# Fitting a nanobody to a Hymenobacter ester cyclase

The target was an ester cyclase from Hymenobacter, possibly one domain of the full protein. Its site combined helices bearing aromatic and aliphatic side chains, a short stretch of strand and neighbouring loops.

Target sequence: MSTQTEENKAIIRRFNHEGITQGNVATLNELLAPDFVNRTAPAGMDAGPGGMHYFFLHILQPAFTNLQVDILDQVAEGDKVTTRKAIKGLHTGELLGLAPTHRPVTIDVIDIYRLREGRLIEHWGLTTLTDVMNQLTAN

The starting binder, a nanobody of 116 residues: QVQLVESGGGLVQPRGSLRLSCAASGFSISKLPMSWYRQAPGKEREMVSTIKIDGSNTNYSDSVKGRFTISRDNAKNTVYLHMNSLKPEDTAVYYCNAAFFYGGPWGQGTQVTVSS

The predicted pose of the binder on its target:
Amino acid sequence: MSTQTEENKAIIRRFNHEGITQGNVATLNELLAPDFVNRTAPAGMDAGPGGMHYFFLHILQPAFTNLQVDILDQVAEGDKVTTRKAIKGLHTGELLGLAPTHRPVTIDVIDIYRLREGRLIEHWGLTTLTDVMNQLTAN
Amino acid sequence: QVQLVESGGGLVQPRGSLRLSCAASGFSISKLPMSWYRQAPGKEREMVSTIKIDGSNTNYSDSVKGRFTISRDNAKNTVYLHMNSLKPEDTAVYYCNAAFFYGGPWGQGTQVTVSS
């Protein structure tokens, strides 16, 4: 019944830890299907696998030290996994045009991935990134 | 403060041209995709054009494709929208926005009015 959903949850946990926390290019290449689409990609960002590579490797990884992802909850049904997570780190590098503030940051995320044969093919996400950016420019 | 200031709008005759500017302060646009949006009276804000970080890949809405050109000057922290062959339906307030700042910042916008 839920062997596929439990496997899918594990794949998403691996994607977050290896892809985001470690910035592992091989994991991103393995798990993002060639036809992957980020349905909530910001305007001007590549909605395919390249956009995910860029966000994790060139936006998040250089901006933080001690970057980590805490997975707080997962729900899966069919071919979809919903994850509630917190991306945490110390803001020690440039983040989306903002100079480092050396403040601890938490970005809360709820996202949905659709999987096909162990690979990610679709993504929808909501984050507090905009709120975090505004907080970092205050004071 | 993070701020975007649009300028260059005005009243223009059909088939005319305008160049809009979007000056950013408080952050660098060099690492961000930038976009222009517009909002006509009584309509929702719609995307007009987007430019990627390196300027090599741009998108245009179908209604402006071939007539508008987006560009960026990272040294001046400024994005431009060059509008040619203007039509009355291009009448709107034009706004710029940076990627990942979808909920803001938004400037006051710059009014473009194409007379009939």

All structures and outcomes here were predictions from a model, and none was checked by experiment. Numbering runs sequentially along each chain and follows no antibody scheme. Every mutation was made in the binder, on the running best, which at first was the starting design.

## The binder's antigen-binding loops

The first mutant changed lysine 52 to tyrosine in CDR2, and predicted binding was weaker. A flexible, charged side chain had become an aromatic ring. Neither the starting design nor this mutant could be placed reliably on the target, so no contact accounted for the loss.

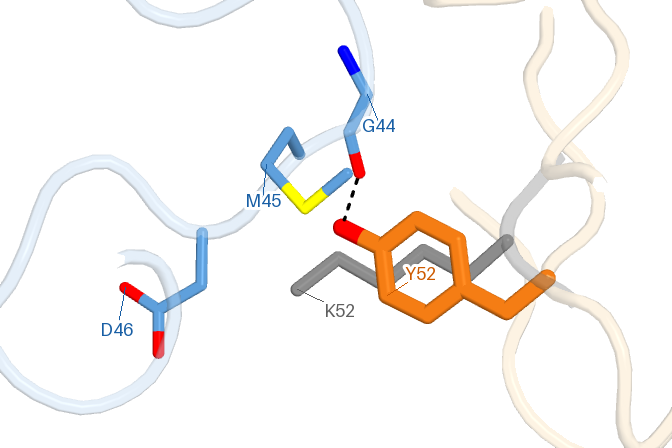
Lysine 52 to tyrosine, with the old side chain in gray, the new one in orange, and target Gly44, Met45 and Asp46 in blue. Here and below, any dashes link polar atoms that lie close in one sampled model; the text counts only contacts that most of the models share.

Proline 33 to methionine, in CDR1, was also predicted to diminish binding. It freed the backbone from the proline ring and added a long hydrophobic side chain, but the binder's placement stayed uncertain.

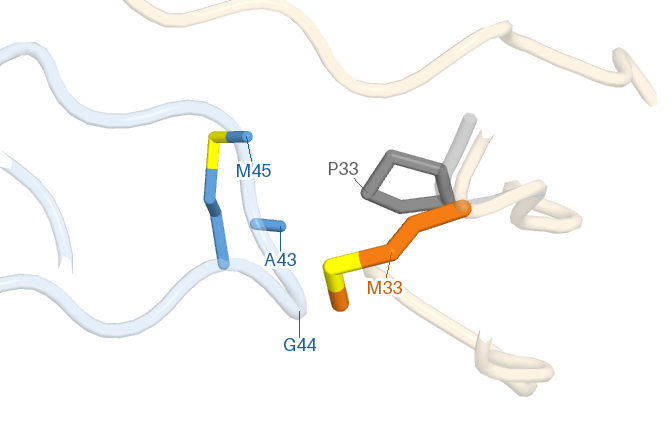
Proline 33 to methionine, with target Ala43, Gly44 and Met45.

Combining proline 33 to phenylalanine with isoleucine 53 to leucine gave a predicted loss. One put an aromatic ring in CDR1, and the other moved a side-chain branch in CDR2. No dependable complex emerged, and their effects could not be separated.

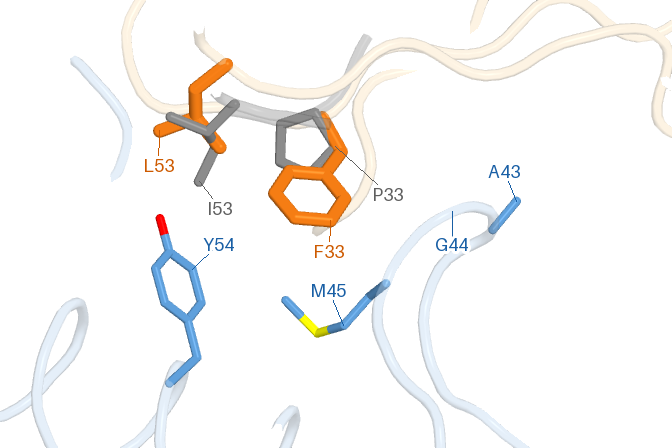
Proline 33 to phenylalanine and isoleucine 53 to leucine, with target Ala43, Gly44, Met45 and Tyr54.

A CDR1 mutant carrying phenylalanine 27 to proline and leucine 32 to tyrosine was inferior by the score. Its orientation on the target was unresolved. Phenylalanine at this point in a nanobody often supports the loop from within, so removing it may have disturbed CDR1, although the new tyrosine could also have mattered.

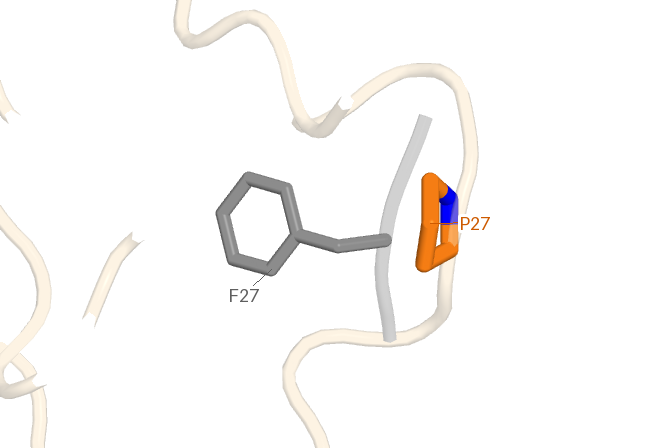
Phenylalanine 27 to proline, with the old binder laid onto the new pose and no target residue near enough to draw.

Phenylalanine 27 to leucine, made alone, weakened predicted binding too. There were no trustworthy contacts to inspect, but the result suggested that hydrophobic character alone did not replace the ring.

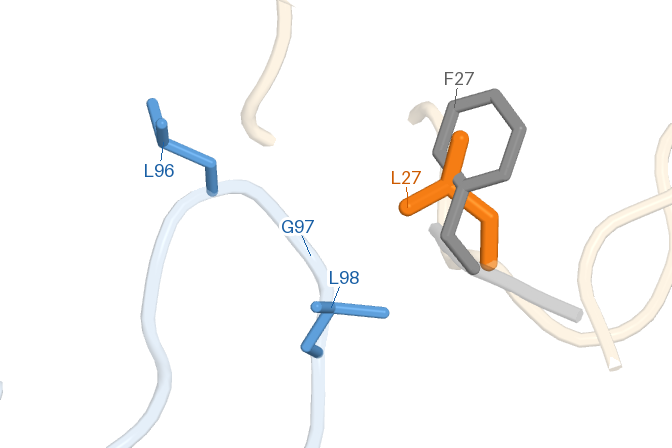
Phenylalanine 27 to leucine, with target Leu96, Gly97 and Leu98.

In CDR3, phenylalanine 101 to tryptophan left predicted binding about the same. The larger aromatic group did not settle the binder into a definite position, and it was not kept.

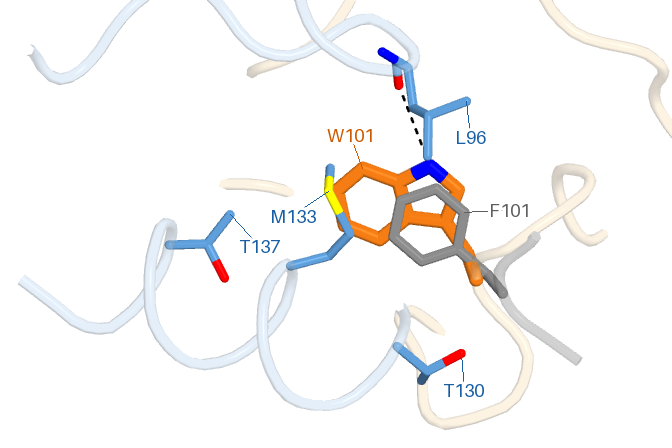
Phenylalanine 101 to tryptophan, with target Leu96, Thr130, Met133 and Thr137.

With phenylalanine 27 to valine, predicted binding was weaker. The docking remained ambiguous, but a second aliphatic replacement faring poorly was consistent with a need for phenylalanine's size and flat shape.

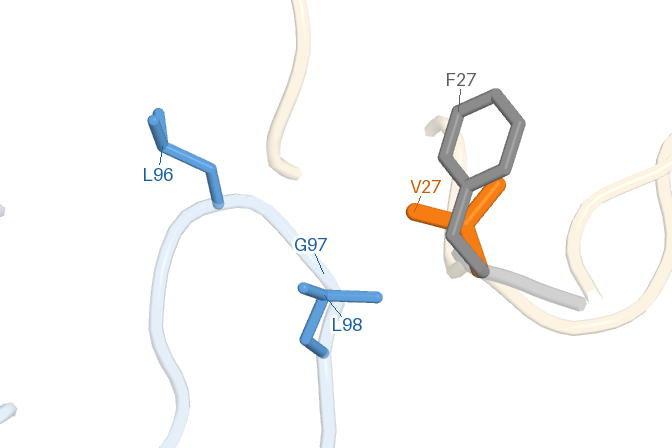
Phenylalanine 27 to valine, with target Leu96, Gly97 and Leu98.

Leucine 32 to asparagine together with serine 35 to proline was predicted to diminish binding. The first made a hydrophobic CDR1 position polar, and the second removed a backbone hydrogen-bond donor where the loop typically enters a strand. Either might have been costly, and the modelled complex was too uncertain to say which.

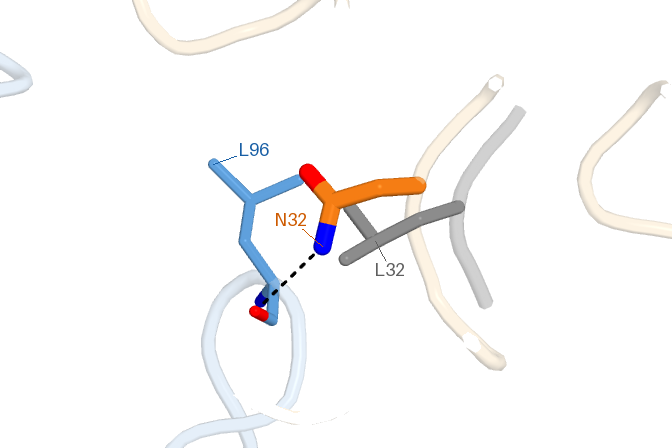
Leucine 32 to asparagine, with target Leu96.

Leucine 32 to phenylalanine in CDR1, paired with threonine 50 to valine in CDR2, was inferior by the score. Adding a ring and exchanging a hydroxyl for a methyl offered more nonpolar surface, yet produced no convincing interface from which to read a cause.

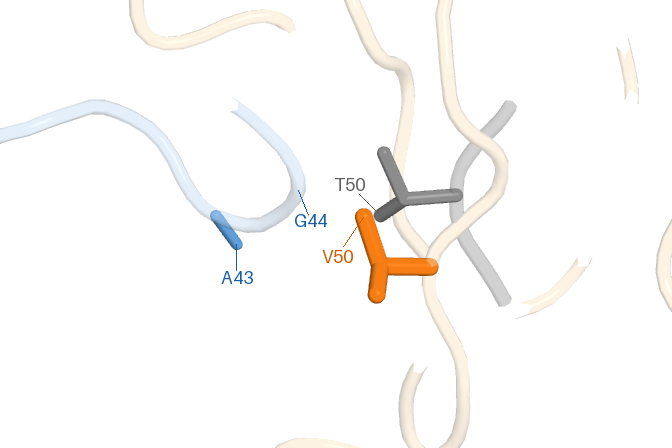
Threonine 50 to valine, with target Ala43 and Gly44.

Glycine 26 to glutamate, at the start of CDR1, made essentially no difference to predicted binding. This mutant could be placed on the target, but the glutamate only grazed target Leu98 and Thr137, neither of which offers a complementary charge. The starting design remained the running best.

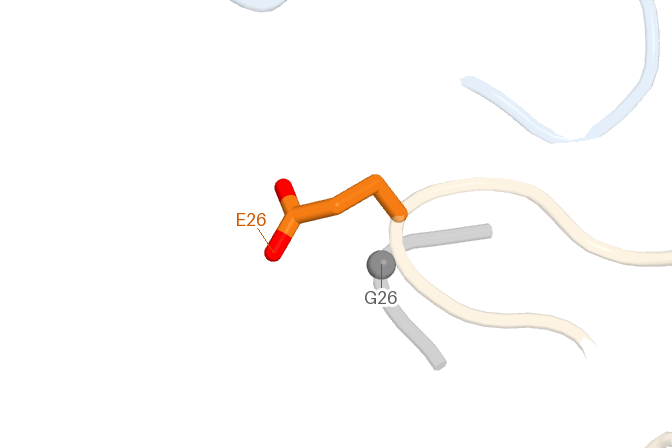
Glycine 26 to glutamate, with no target residue close enough to be shown.

## The target's helices and adjoining strand

Lysine 31 to tyrosine in CDR1, with phenylalanine 101 to proline in CDR3, brought a large predicted gain. Unlike the starting design, this mutant had a defined interface. Binder Tyr31 lay against target Ile59, Leu96 and Gly97, made a hydrogen bond to target Glu94, and formed a backbone hydrogen bond with target Tyr54. Binder Pro101 rested on the target's helical residues Phe55 and Leu129.

Tyrosine plausibly suited its patch by offering a ring to the hydrophobic residues and a hydroxyl to the acid. Proline may have supplied a compact nonpolar surface while stiffening CDR3. Neither was tried alone, so the credit belonged to the pair, and both were carried forward in the new running best.

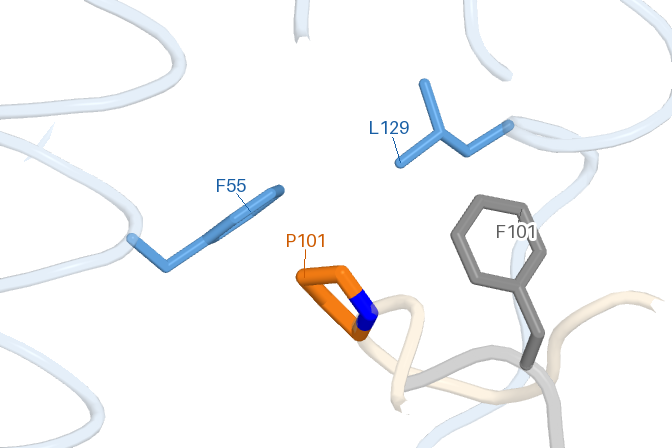
Phenylalanine 101 to proline, with target Phe55 and Leu129 and the old binder laid onto the new pose.

Isoleucine 53 to tryptophan in CDR2, with tyrosine 102 to threonine in CDR3, made predicted binding far weaker. Binder Ile53 had leaned on target Tyr54, while binder Tyr102 had covered target His123, Gly125, Leu126 and Thr127. Afterwards the binder could no longer be positioned with confidence. Tryptophan may have been too bulky, threonine too short to reach the strand, or both.

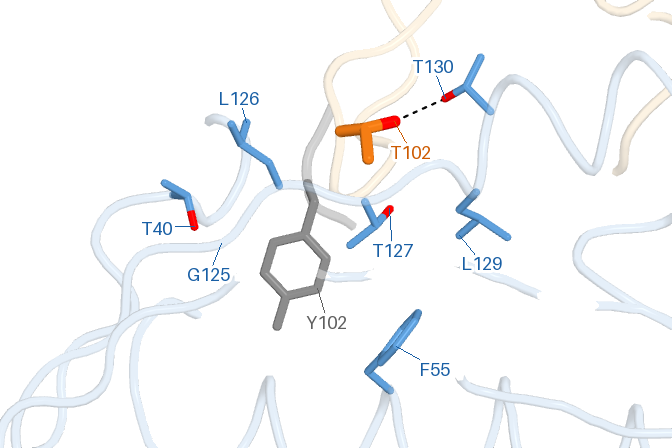
Tyrosine 102 to threonine, with target residues including Gly125, Leu126, Thr127 and Thr130.

## The target's loops and the surface beside them

Proline 33 to glycine, combined with lysine 52 to tyrosine, was predicted to boost binding and became the running best. Binder Pro33 had packed against target Gly44 and Met45, with binder Lys52 only brushing Gly44. Now the roles were exchanged: Gly33 hardly reached that target loop, and Tyr52 covered both residues. Binder Thr50 also gained contact with target Ala43, and binder Ile53 and Ala99 with target Met45, although binder Val2 stopped packing against target Asn134.

The same tyrosine had been a predicted loss in the starting design. Removing the proline may have made room for its ring to lie on the exposed backbone at target Gly44. However, binder positions 31 and 101 had also changed since then, so the glycine's contribution was not isolated.

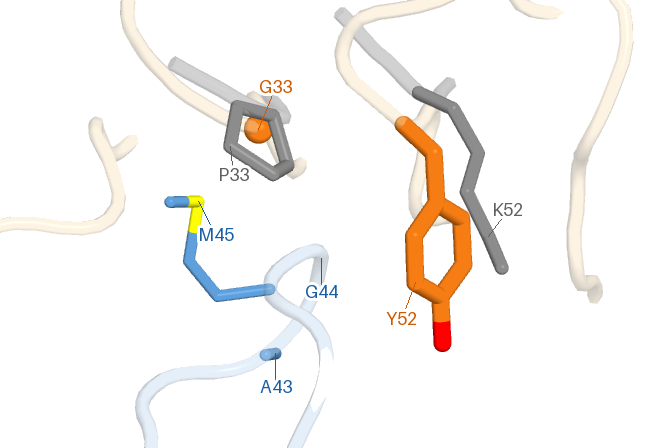
Proline 33 to glycine and lysine 52 to tyrosine, with target Ala43, Gly44 and Met45.

The mutant with serine 28 to threonine and tyrosine 31 to glutamate, both in CDR1, was far inferior by the score. Binder Ser28 had shared a backbone-to-backbone hydrogen bond with target Leu96, and binder Tyr31 had bridged that loop and the helix carrying target Tyr54 and Ile59. No reliable arrangement survived. Glutamate removed the ring and would have put a negative charge near target Glu94, a likely cause, though threonine's branch could also have disturbed the backbone pairing.

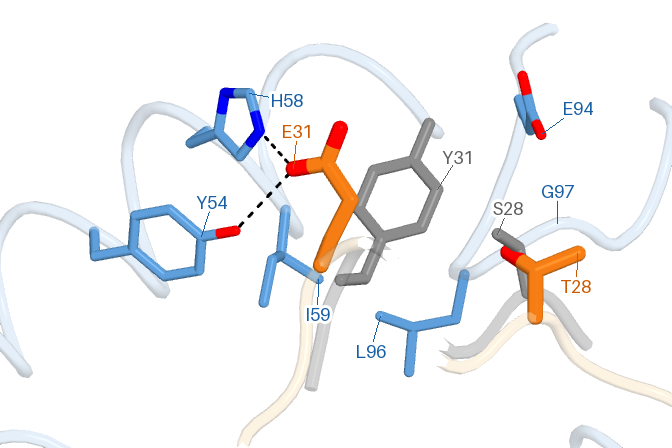
Tyrosine 31 to glutamate and serine 28 to threonine, with target residues including Tyr54, Ile59, Glu94 and Leu96.

Changing proline 101 back to phenylalanine, along with tyrosine 102 to phenylalanine, gave a predicted loss. Both CDR3 residues changed partners: position 101 left target Phe55 and Leu129 for Met133, and position 102 left target Leu126 for Pro42. Target Thr130 lost its packing with binder Phe100 and its backbone hydrogen bond with binder Gly103, while binder Tyr31 came away from target Gly97. This fitted the idea that proline held CDR3 in register, but the missing tyrosine hydroxyl may have contributed.

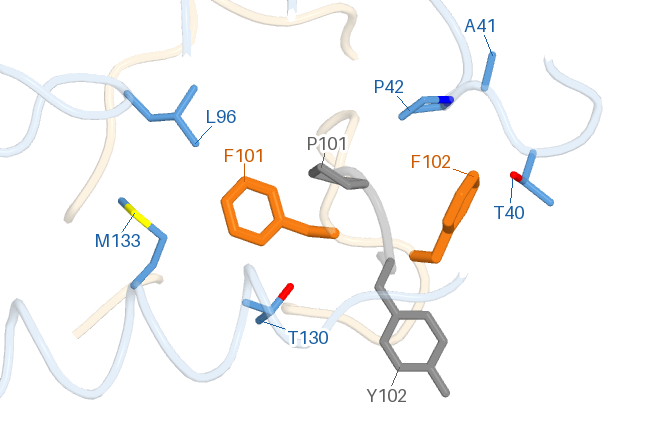
Proline 101 to phenylalanine and tyrosine 102 to phenylalanine, with the old binder laid onto the new pose and target residues including Pro42, Thr130 and Met133.

## The start of CDR1 and the target's C-terminal helix

Glycine 26 to leucine, together with threonine 50 to leucine, was predicted to diminish binding greatly. Binder Gly26 had only skimmed target Leu98, Met133 and Thr137, whereas Leu26 packed against Thr137, and binder Gln1 gained contact with target Asn134. In CDR2, Leu50 touched target Gly44 as well as Ala43, but binder Tyr52 and Ala99 both lost target Met45. The larger residue at 50 may have wedged that loop away, though the pair left this unproven.

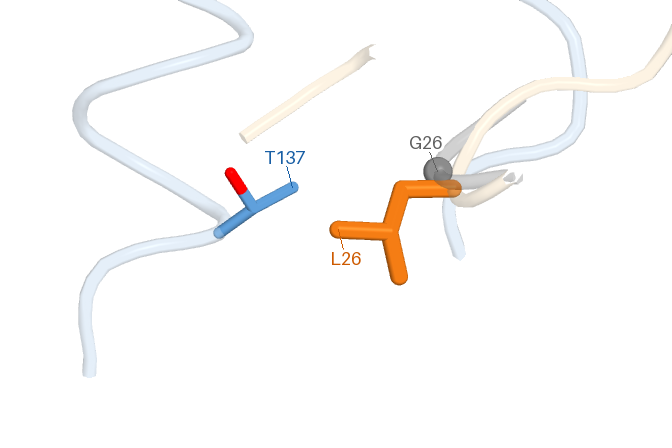
Glycine 26 to leucine, with target Thr137.

Glycine 26 to methionine, on its own, was superior by the score and became the running best. The glycine's glancing contacts gave way to packing against target Thr137. Binder Gln1 again met target Asn134, and binder Tyr102 gained a backbone hydrogen bond with target Thr130. A flexible nonpolar chain probably suited the threonine's methyl group better than glutamate had. Leucine had reached the same residue, which cast further suspicion on position 50 in the previous mutant, without excluding a cost from leucine's branched shape at 26.

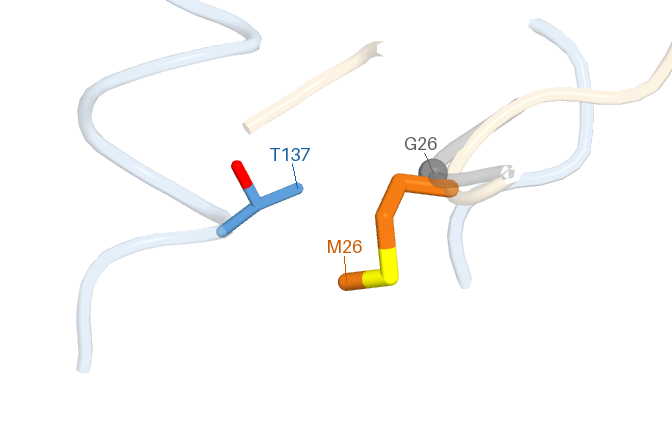
Glycine 26 to methionine, with target Thr137.

Phenylalanine 27 to tyrosine produced a large predicted loss. Either ring made only marginal contact with target Leu96 and Met133. Farther off, binder Tyr102 picked up target Gly125 but lost its backbone hydrogen bond with target Thr130. These small changes did not explain the size of the effect. As with the earlier replacements here, the cost may have come from disturbing the packing within CDR1.

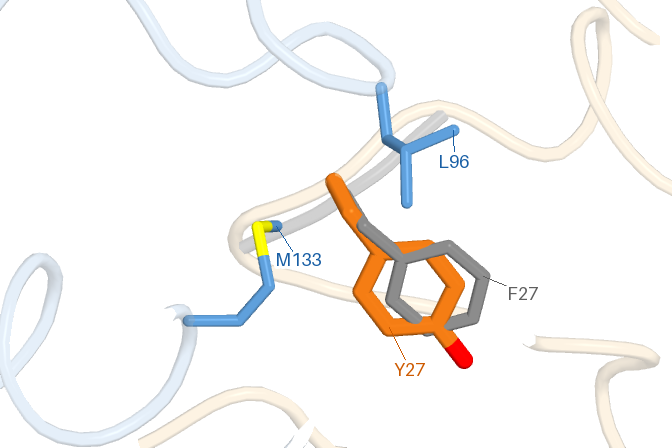
Phenylalanine 27 to tyrosine, with target Leu96 and Met133.

## The interface as a whole

The overall best design carried glycine 26 to methionine, lysine 31 to tyrosine, proline 33 to glycine, lysine 52 to tyrosine and phenylalanine 101 to proline. Its predicted binding was far stronger than that of the starting design, and its interface was modelled with confidence.

Final sequence: QVQLVESGGGLVQPRGSLRLSCAASMFSISYLGMSWYRQAPGKEREMVSTIYIDGSNTNYSDSVKGRFTISRDNAKNTVYLHMNSLKPEDTAVYYCNAAFPYGGPWGQGTQVTVSS

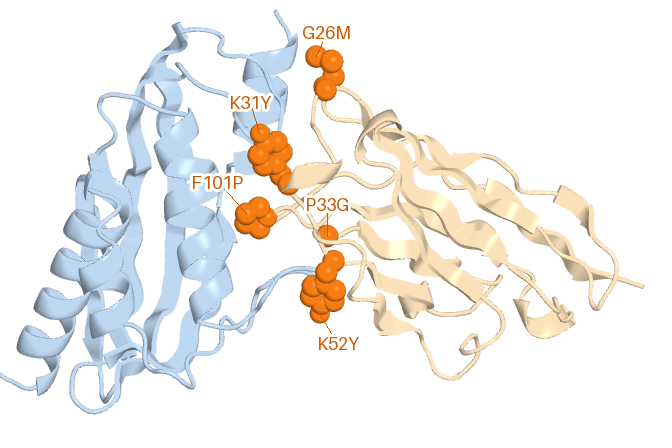
The whole final complex, with the target in pale blue, the binder in pale orange and the side chains that differ from the start as orange spheres.

Against this target, the predictions favored close-fitting nonpolar contacts supported by hydrogen bonds, many involving backbone. In CDR1, that meant tyrosine at 31, joining target Glu94 to the hydrophobic patch at Ile59 and Leu96, with binder Ser28 and Leu32 also holding Leu96. In CDR3, it meant a compact proline at 101 on target Phe55 and Leu129, flanked by aromatic residues at 100 and 102, with backbone hydrogen bonds linking binder Tyr102 and Gly103 to target Thr130.

At the target loop around Met45, the favored combination was binder Gly33 with Tyr52, supported by the modestly sized Thr50, Ile53 and Ala99. Along the target's C-terminal helix, it was a flexible nonpolar residue at binder position 26, beside contacts from framework Gln1 and Val2.

The predictions argued most directly against replacing binder Phe27, despite its scant contact with the target. From paired mutations, and so less certainly, they also argued against an acid at 31, replacing Leu32, extra bulk at 50 or 53, an aromatic ring at 101 and giving up the tyrosine at 102.